Q: The target is GrlR, a negative regulator of type III secretion, from Nitrobacteraceae.

Target sequence: MLQNGLYSIAFNAGLGGSGGAGVVVLCDGVLLGGDSSLLYKGAYSQRDGKFEATVRTSRHANEIPSLFGLDEATLSFAGTIIRGDARGFGASPQVPDIRLEVHLKFRAPI

Starting minibinder: MSREDRKLLRDIARQLALLLEFQDEFKDSKSKDLIRRIFRYLERGFEKFRREYEKDPSNEELRRDYEETRREFEEARRKYLASN

A model of the two together, with the target as the first chain:
Amino acid sequence: MLQNGLYSIAFNAGLGGSGGAGVVVLCDGVLLGGDSSLLYKGAYSQRDGKFEATVRTSRHANEIPSLFGLDEATLSFAGTIIRGDARGFGASPQVPDIRLEVHLKFRAPI
Amino acid sequence: MSREDRKLLRDIARQLALLLEFQDEFKDSKSKDLIRRIFRYLERGFEKFRREYEKDPSNEELRRDYEETRREFEEARRKYLASN
Repeated sequence: MLQNGLYSIAFNAGLGGSGGAGVVVLCDGVLLGGDSSLLYKGAYSQRDGKFEATVRTSRHANEIPSLFGLDEATLSFAGTIIRGDARGFGASPQVPDIRLEVHLKFRAPI
Repeated sequence: MSREDRKLLRDIARQLALLLEFQDEFKDSKSKDLIRRIFRYLERGFEKFRREYEKDPSNEELRRDYEETRREFEEARRKYLASN
């Protein structure tokens, strides 16, 4: 089960580039976060050891290109919950050539 | 407080400052409540770190971590108090 709290997120795009890392906060179906390039705002749900999320990203860094090359994108994530951590995949029709692998690690309750 | 815990405090401080810089996107009550909880976590964590540093101020690695963490915390705190 994904506990309300602070998570480290690591993500990897399958296009030969390296991934990135950020912080997300999950609380009662609300997701907020960001990394050096993007803000995240979205929602998540969980059932039977699985999670789903819909996340809007927006670029906040003028000098740093976003992973997706877009100012805004909406991504859908799905995956599995493993002892309070999670791993899964995300995609967006706006960037059909990119599939993100993501890992969330629980760091602290909020 | 482990080295990993200290890094988490810095990452969270940067994250909070980011959320506060773009707070027009987080005006709903659930987002505001979550931002407040993040600040309270950061406050408690930094206070704990400060006390641990004060017990071992000659530790050079700890001093560098503390100075960096304090800068990030004070920036986040300044933005939080200006908005709340």

A: Every structure and binding effect here is computed, not measured.

Q: What does the first round, L8E/L34M, do?

A: Binder L8, in helix 1, rests against target R107, while L34, in helix 2, contacts target V25, C27, V30 and L32. Predicted binding is about the same, so the parent stays. The pose shifts, E8 forms a salt bridge with R107, and M34 also reaches target L26. Losses elsewhere may offset these gains.

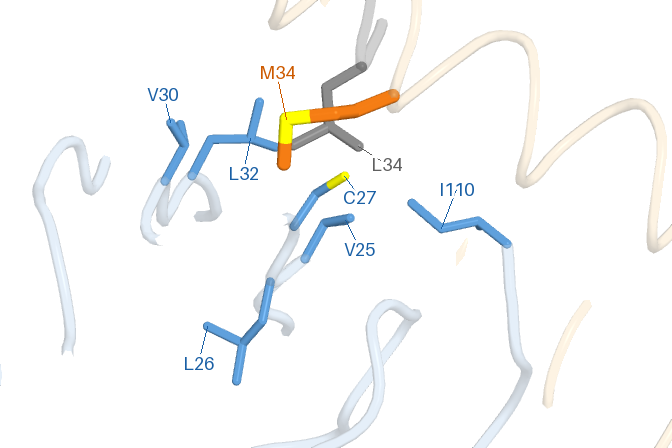
L34M, with the old side chain gray, the new one orange, and target residues including V25, C27, V30 and L32 blue. Dashes in these pictures mark polar contacts in a single prediction; the text counts only contacts that most of the models share.

Q: What about D11F?

A: D11, in helix 1, grazes target V23. The mutant is a far poorer predicted binder and is dropped. It has no reliable pose, so contacts cannot explain why, though the ring may not fit there.

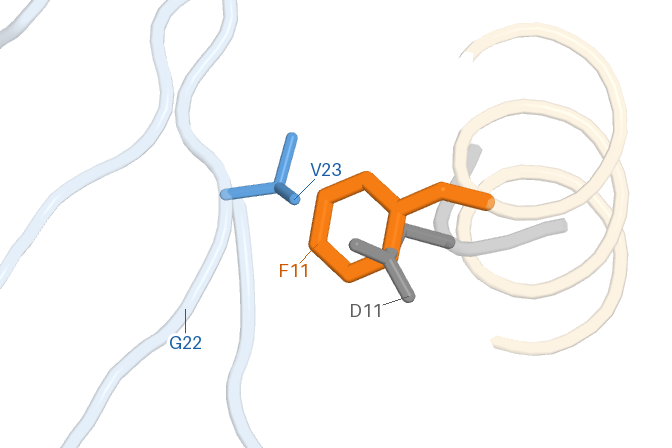
D11F beside target G22 and V23.

Q: And L8V/F22R?

A: L8 touches target R107, and F22, in the binder's loop, lies against target L39 and H60. This pair gives a better predicted binder and becomes the parent. V8 contacts target L6 as well as R107. R22 preserves the packing and hydrogen-bonds to target S58 and the R59 backbone. Arginine's long stem and polar tip may suit this mixed surface, but neither mutation can be credited alone.

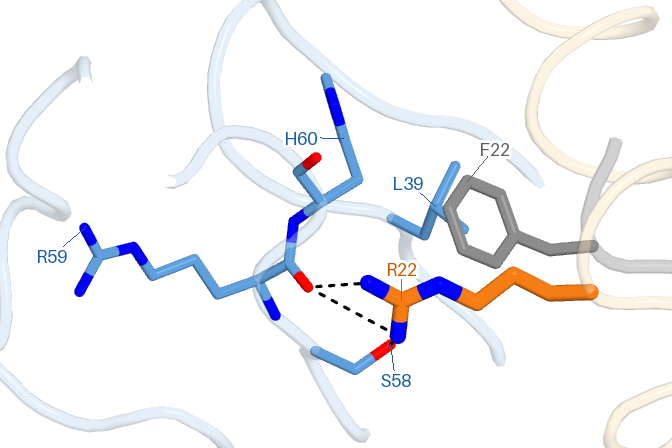
F22R with target L39, S58, R59 and H60.

Q: How does Q15V fare?

A: Q15, in helix 1, meets target V23, G34 and D35, hydrogen-bonding to the D35 backbone. Valine makes a better predicted binder and is carried forward. It sits against target V23, G33 and G34. Glycines leave a strand's backbone exposed, and a compact nonpolar side chain probably fits that surface more snugly.

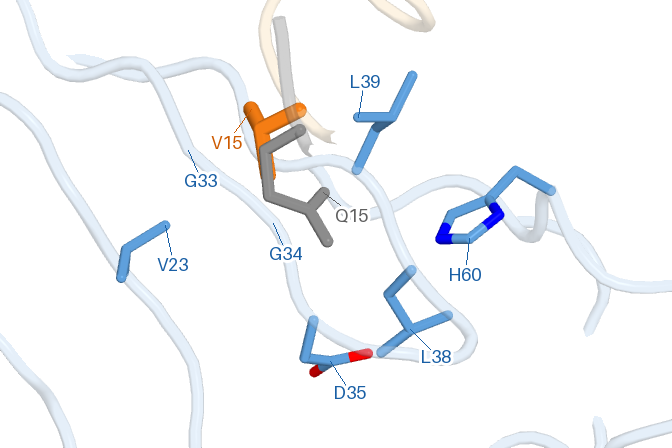
Q15V near target V23, G33, G34 and D35.

Q: What happens with L19E/E25Q?

A: L19, in helix 1, skims target L32 and L39, and the backbone of loop residue E25 hydrogen-bonds to target K41. The result is a poorer predicted binder, which is discarded. E19 contacts L32, but K41 loses that hydrogen bond and its salt bridge with binder D28. Either those losses or a charge beside leucine could be responsible.

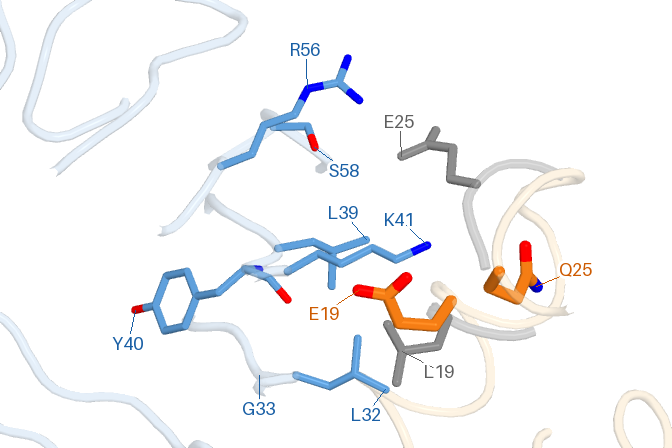
L19E/E25Q with target L32, L39 and K41.

Q: What about K7R/R37K?

A: K7, in helix 1, has no lasting target contact, while R37, in helix 2, touches target C27. The prediction hardly moves, and the parent stands. Both swaps conserve charge, R7 remains uninvolved, and K37 still meets C27.

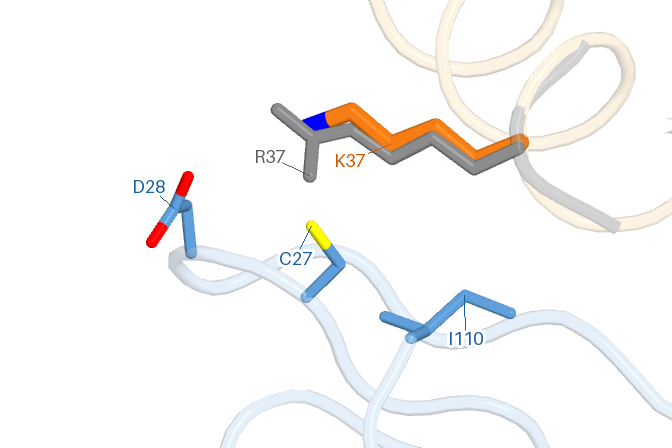
R37K near target C27, D28 and I110.

Q: And E25L/K30R?

A: E25 bonds to target K41 through its backbone, and K30, in helix 2, leans on target V30. This is a comparable predicted binder and is not adopted. L25 retains the bond, which needs no particular side chain. R30 adds a hydrogen bond to the target's D28 backbone, perhaps offset by binder R22 losing its own.

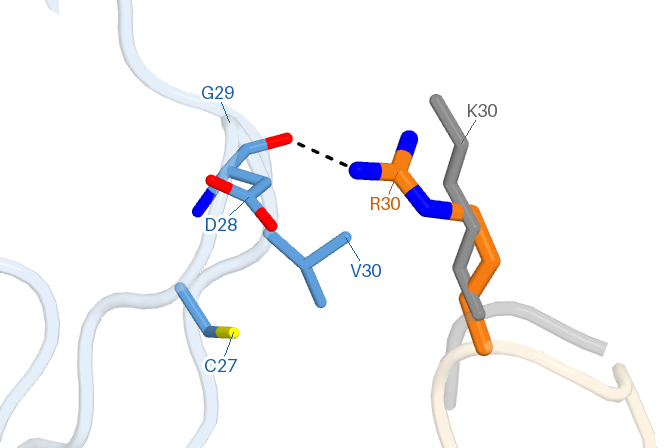
K30R beside target D28 and V30.

Q: What does I12L/L18S do?

A: In helix 1, I12 contacts target L6, and L18 contacts target L39 and H60. Predicted binding is level with the parent, which stays. Both replacements keep those partners, and S18 hydrogen-bonds to H60. Binder R22 loses its packing on the same patch, possibly cancelling any benefit.

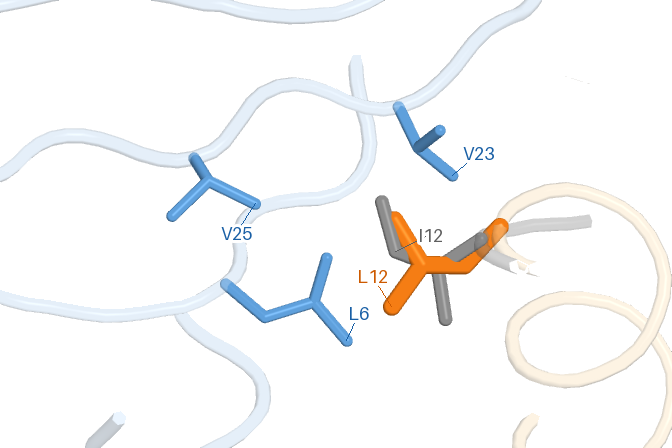
I12L with target L6, V23 and V25.

Q: How about Y41F?

A: Y41, in helix 2, lies against target L6, A108 and I110. The mutant is neither a better nor a poorer predicted binder, so tyrosine remains. Phenylalanine reaches the same residues, suggesting that the hydroxyl contributes little.

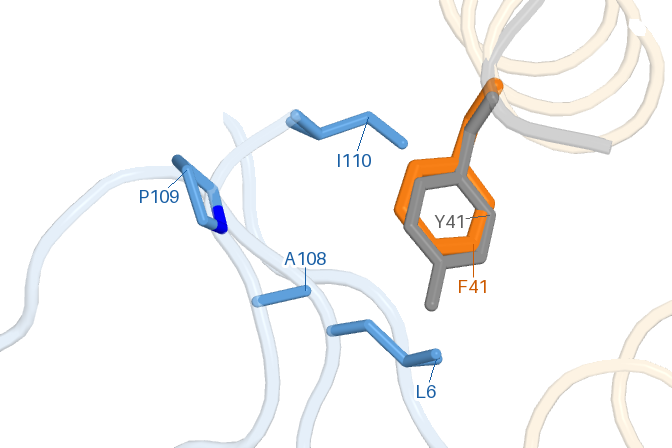
Y41F beside target L6, A108 and I110.

Q: And F26E?

A: F26, in the loop, covers target L32 and K41. Glutamate yields a poorer predicted binder and is set aside. E26 finds no stable contact, and binder E25 and D28 lose their bonds to K41. The ring probably holds the loop against the target, a job that an opposite charge near the lysine does not do.

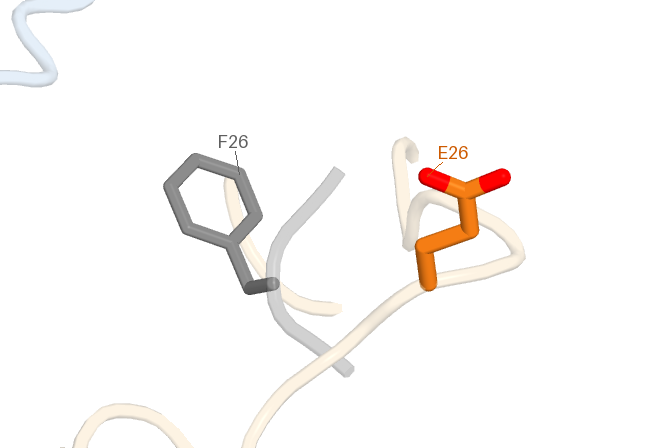
F26E, with the old binder laid onto the new pose and no target residue near enough to draw.

Q: What does R37K do alone?

A: R37 touches target C27. Predicted binding is essentially unchanged, and the parent is retained. Lysine makes the same contact, so either long basic side chain seems to serve.

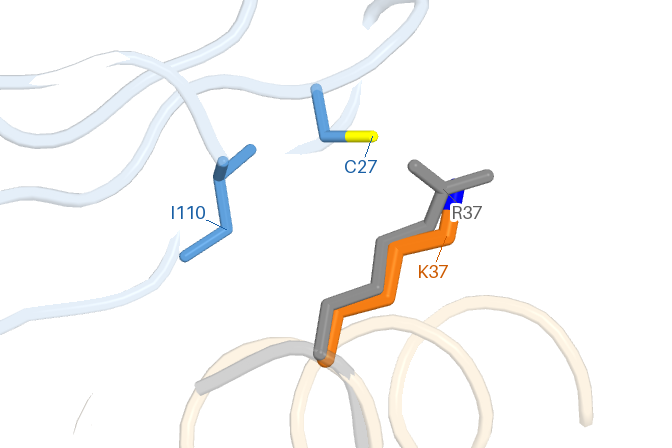
R37K with target C27 and I110.

Q: What about V15H?

A: V15 sits on target V23, G33 and G34. With histidine, the design is a much poorer predicted binder, so valine stays. H15 gives up V23 and G33 and hydrogen-bonds to the target's D35 backbone, as glutamine does. A close nonpolar fit apparently matters more here than that bond.

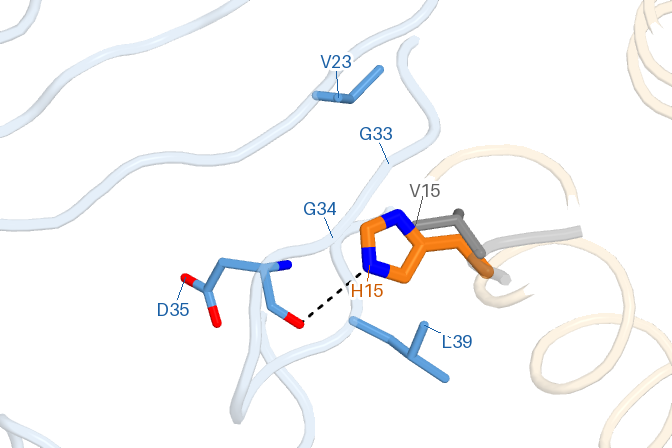
V15H near target V23, G33, G34 and D35.

Q: How does L34I fare?

A: L34 nestles among target V25, C27, V30 and L32. The two designs are similar predicted binders, and leucine is kept. Isoleucine contacts the same residues, so this hydrophobic patch seems tolerant of different branching.

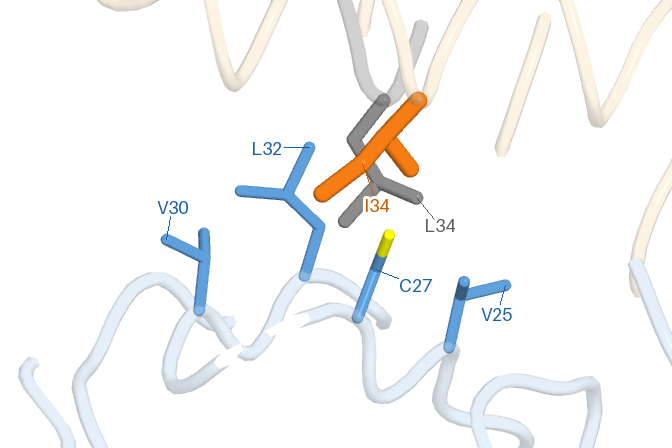
L34I among target V25, C27, V30 and L32.

Q: And the round with D11F/R37V?

A: In this parent, D11 rests on target V23, and R37 on target C27. The pair produces a far poorer predicted binder and is dropped. No trustworthy pose emerges. D11F is the likely cause, given its effect alone in the starting design.

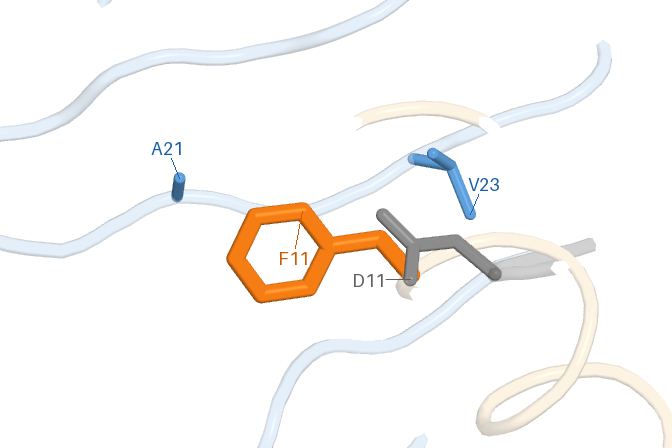
D11F beside target A21 and V23.

Q: What does L34S do?

A: L34 occupies the patch of target V25, C27, V30 and L32. Serine makes a much poorer predicted binder and is not kept. It loses V25 and only brushes the others. Since isoleucine is tolerated, as is methionine alongside L8E, the site probably needs hydrophobic bulk more than an exact shape.

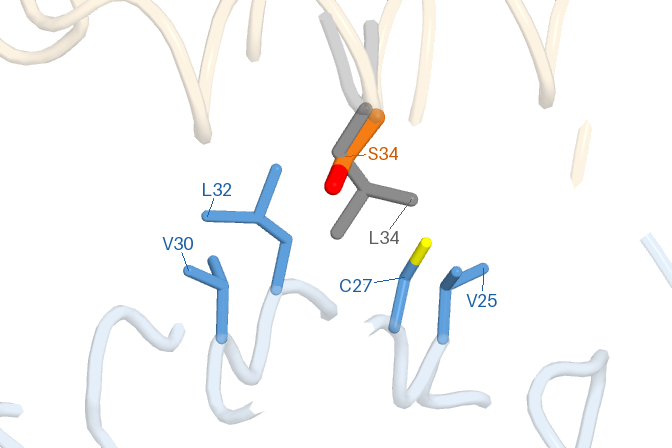
L34S with target V25, C27, V30 and L32.

Q: What about I38M/Y41W?

A: In helix 2, I38 touches target V25, and Y41 touches target L6, A108 and I110. Predicted binding stays about level, leaving the parent in place. M38 keeps V25, and W41 keeps L6 and A108, while binder R37 picks up I110. This region seems to accept varied hydrophobic shapes.

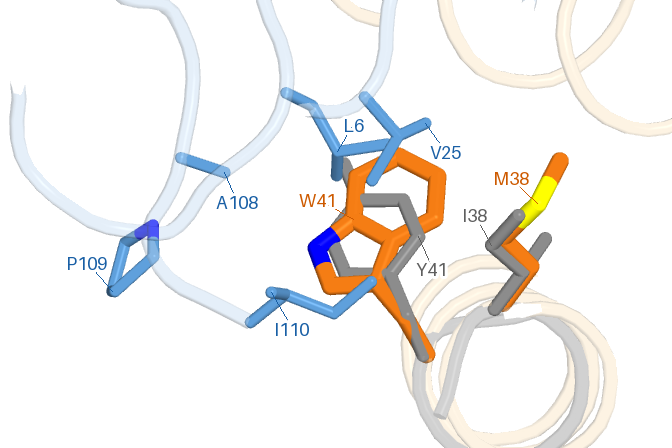
I38M/Y41W near target L6, V25, A108 and I110.

Q: And D11V/L18V?

A: D11 contacts target V23, and L18 contacts target L39 and H60. This variant is a far poorer predicted binder and is discarded. Both valines keep those partners, but binder V8 loses target L6 and R107, and binder V15 loses V23. Helix 1 may sit differently, perhaps because valine favors helices only weakly. The two mutations' effects cannot be separated.

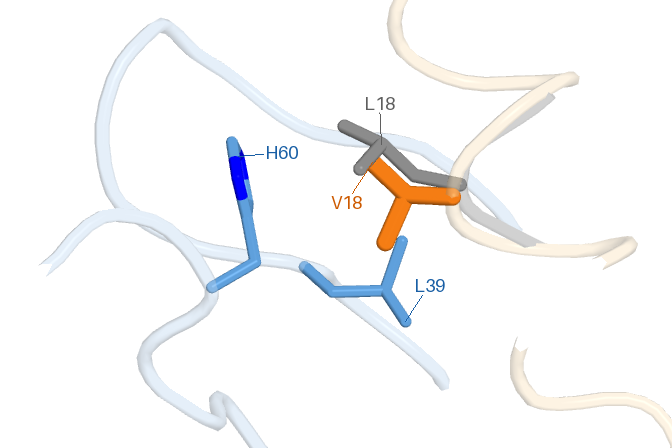
L18V beside target L39 and H60.

Q: How does L19F/E25I fare?

A: L19 lightly brushes target L32 and L39, and the E25 backbone bonds to target K41. It is an equivalent predicted binder, so the parent remains. F19 settles against target L32, G33 and L39, and I25 adds packing to the K41 bond. Binder R22 loses its hydrogen bonds and its contact with target H60, which may balance the gains.

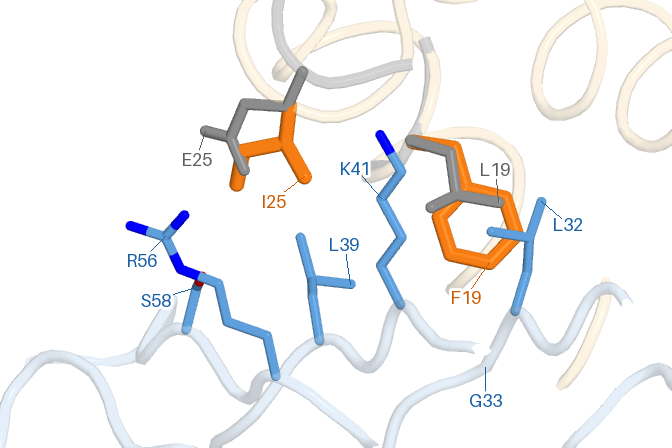
L19F/E25I with target L32, G33, L39 and K41.

Q: Which design is best overall?

A: The one carrying L8V/Q15V/F22R, a far better predicted binder than the start, with a confidently modelled interface.

Final sequence: MSREDRKVLRDIARVLALLLERQDEFKDSKSKDLIRRIFRYLERGFEKFRREYEKDPSNEELRRDYEETRREFEEARRKYLASN

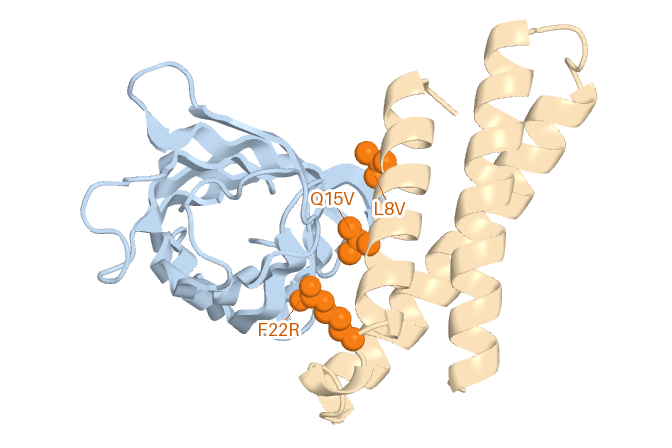
The final complex, with the target pale blue, the binder pale orange and the L8V/Q15V/F22R side chains as orange spheres.

Q: What does this target want from a binder?

A: The predictions favor nonpolar packing across the target's strands. The clearest preferences are compact valine at binder position 15, over target V23, G33 and G34; a bulky hydrophobe at 34, against target V25, C27, V30 and L32; and phenylalanine rather than glutamate at 26, beside target L32 and K41.

V8 and R22 are favored as a pair, reaching target L6 and R107 on one side and S58 to H60 on the other. Keeping binder D11, and the loop's bonds to target K41, also looks advisable. Binder positions 12, 37, 38 and 41 accept similar side chains without predicted gain.

The predictions argue against phenylalanine at 11, histidine at 15, glutamate at 26 and serine at 34, and against D11V/L18V and L19E/E25Q. An added contact often brings no predicted benefit when another is lost elsewhere.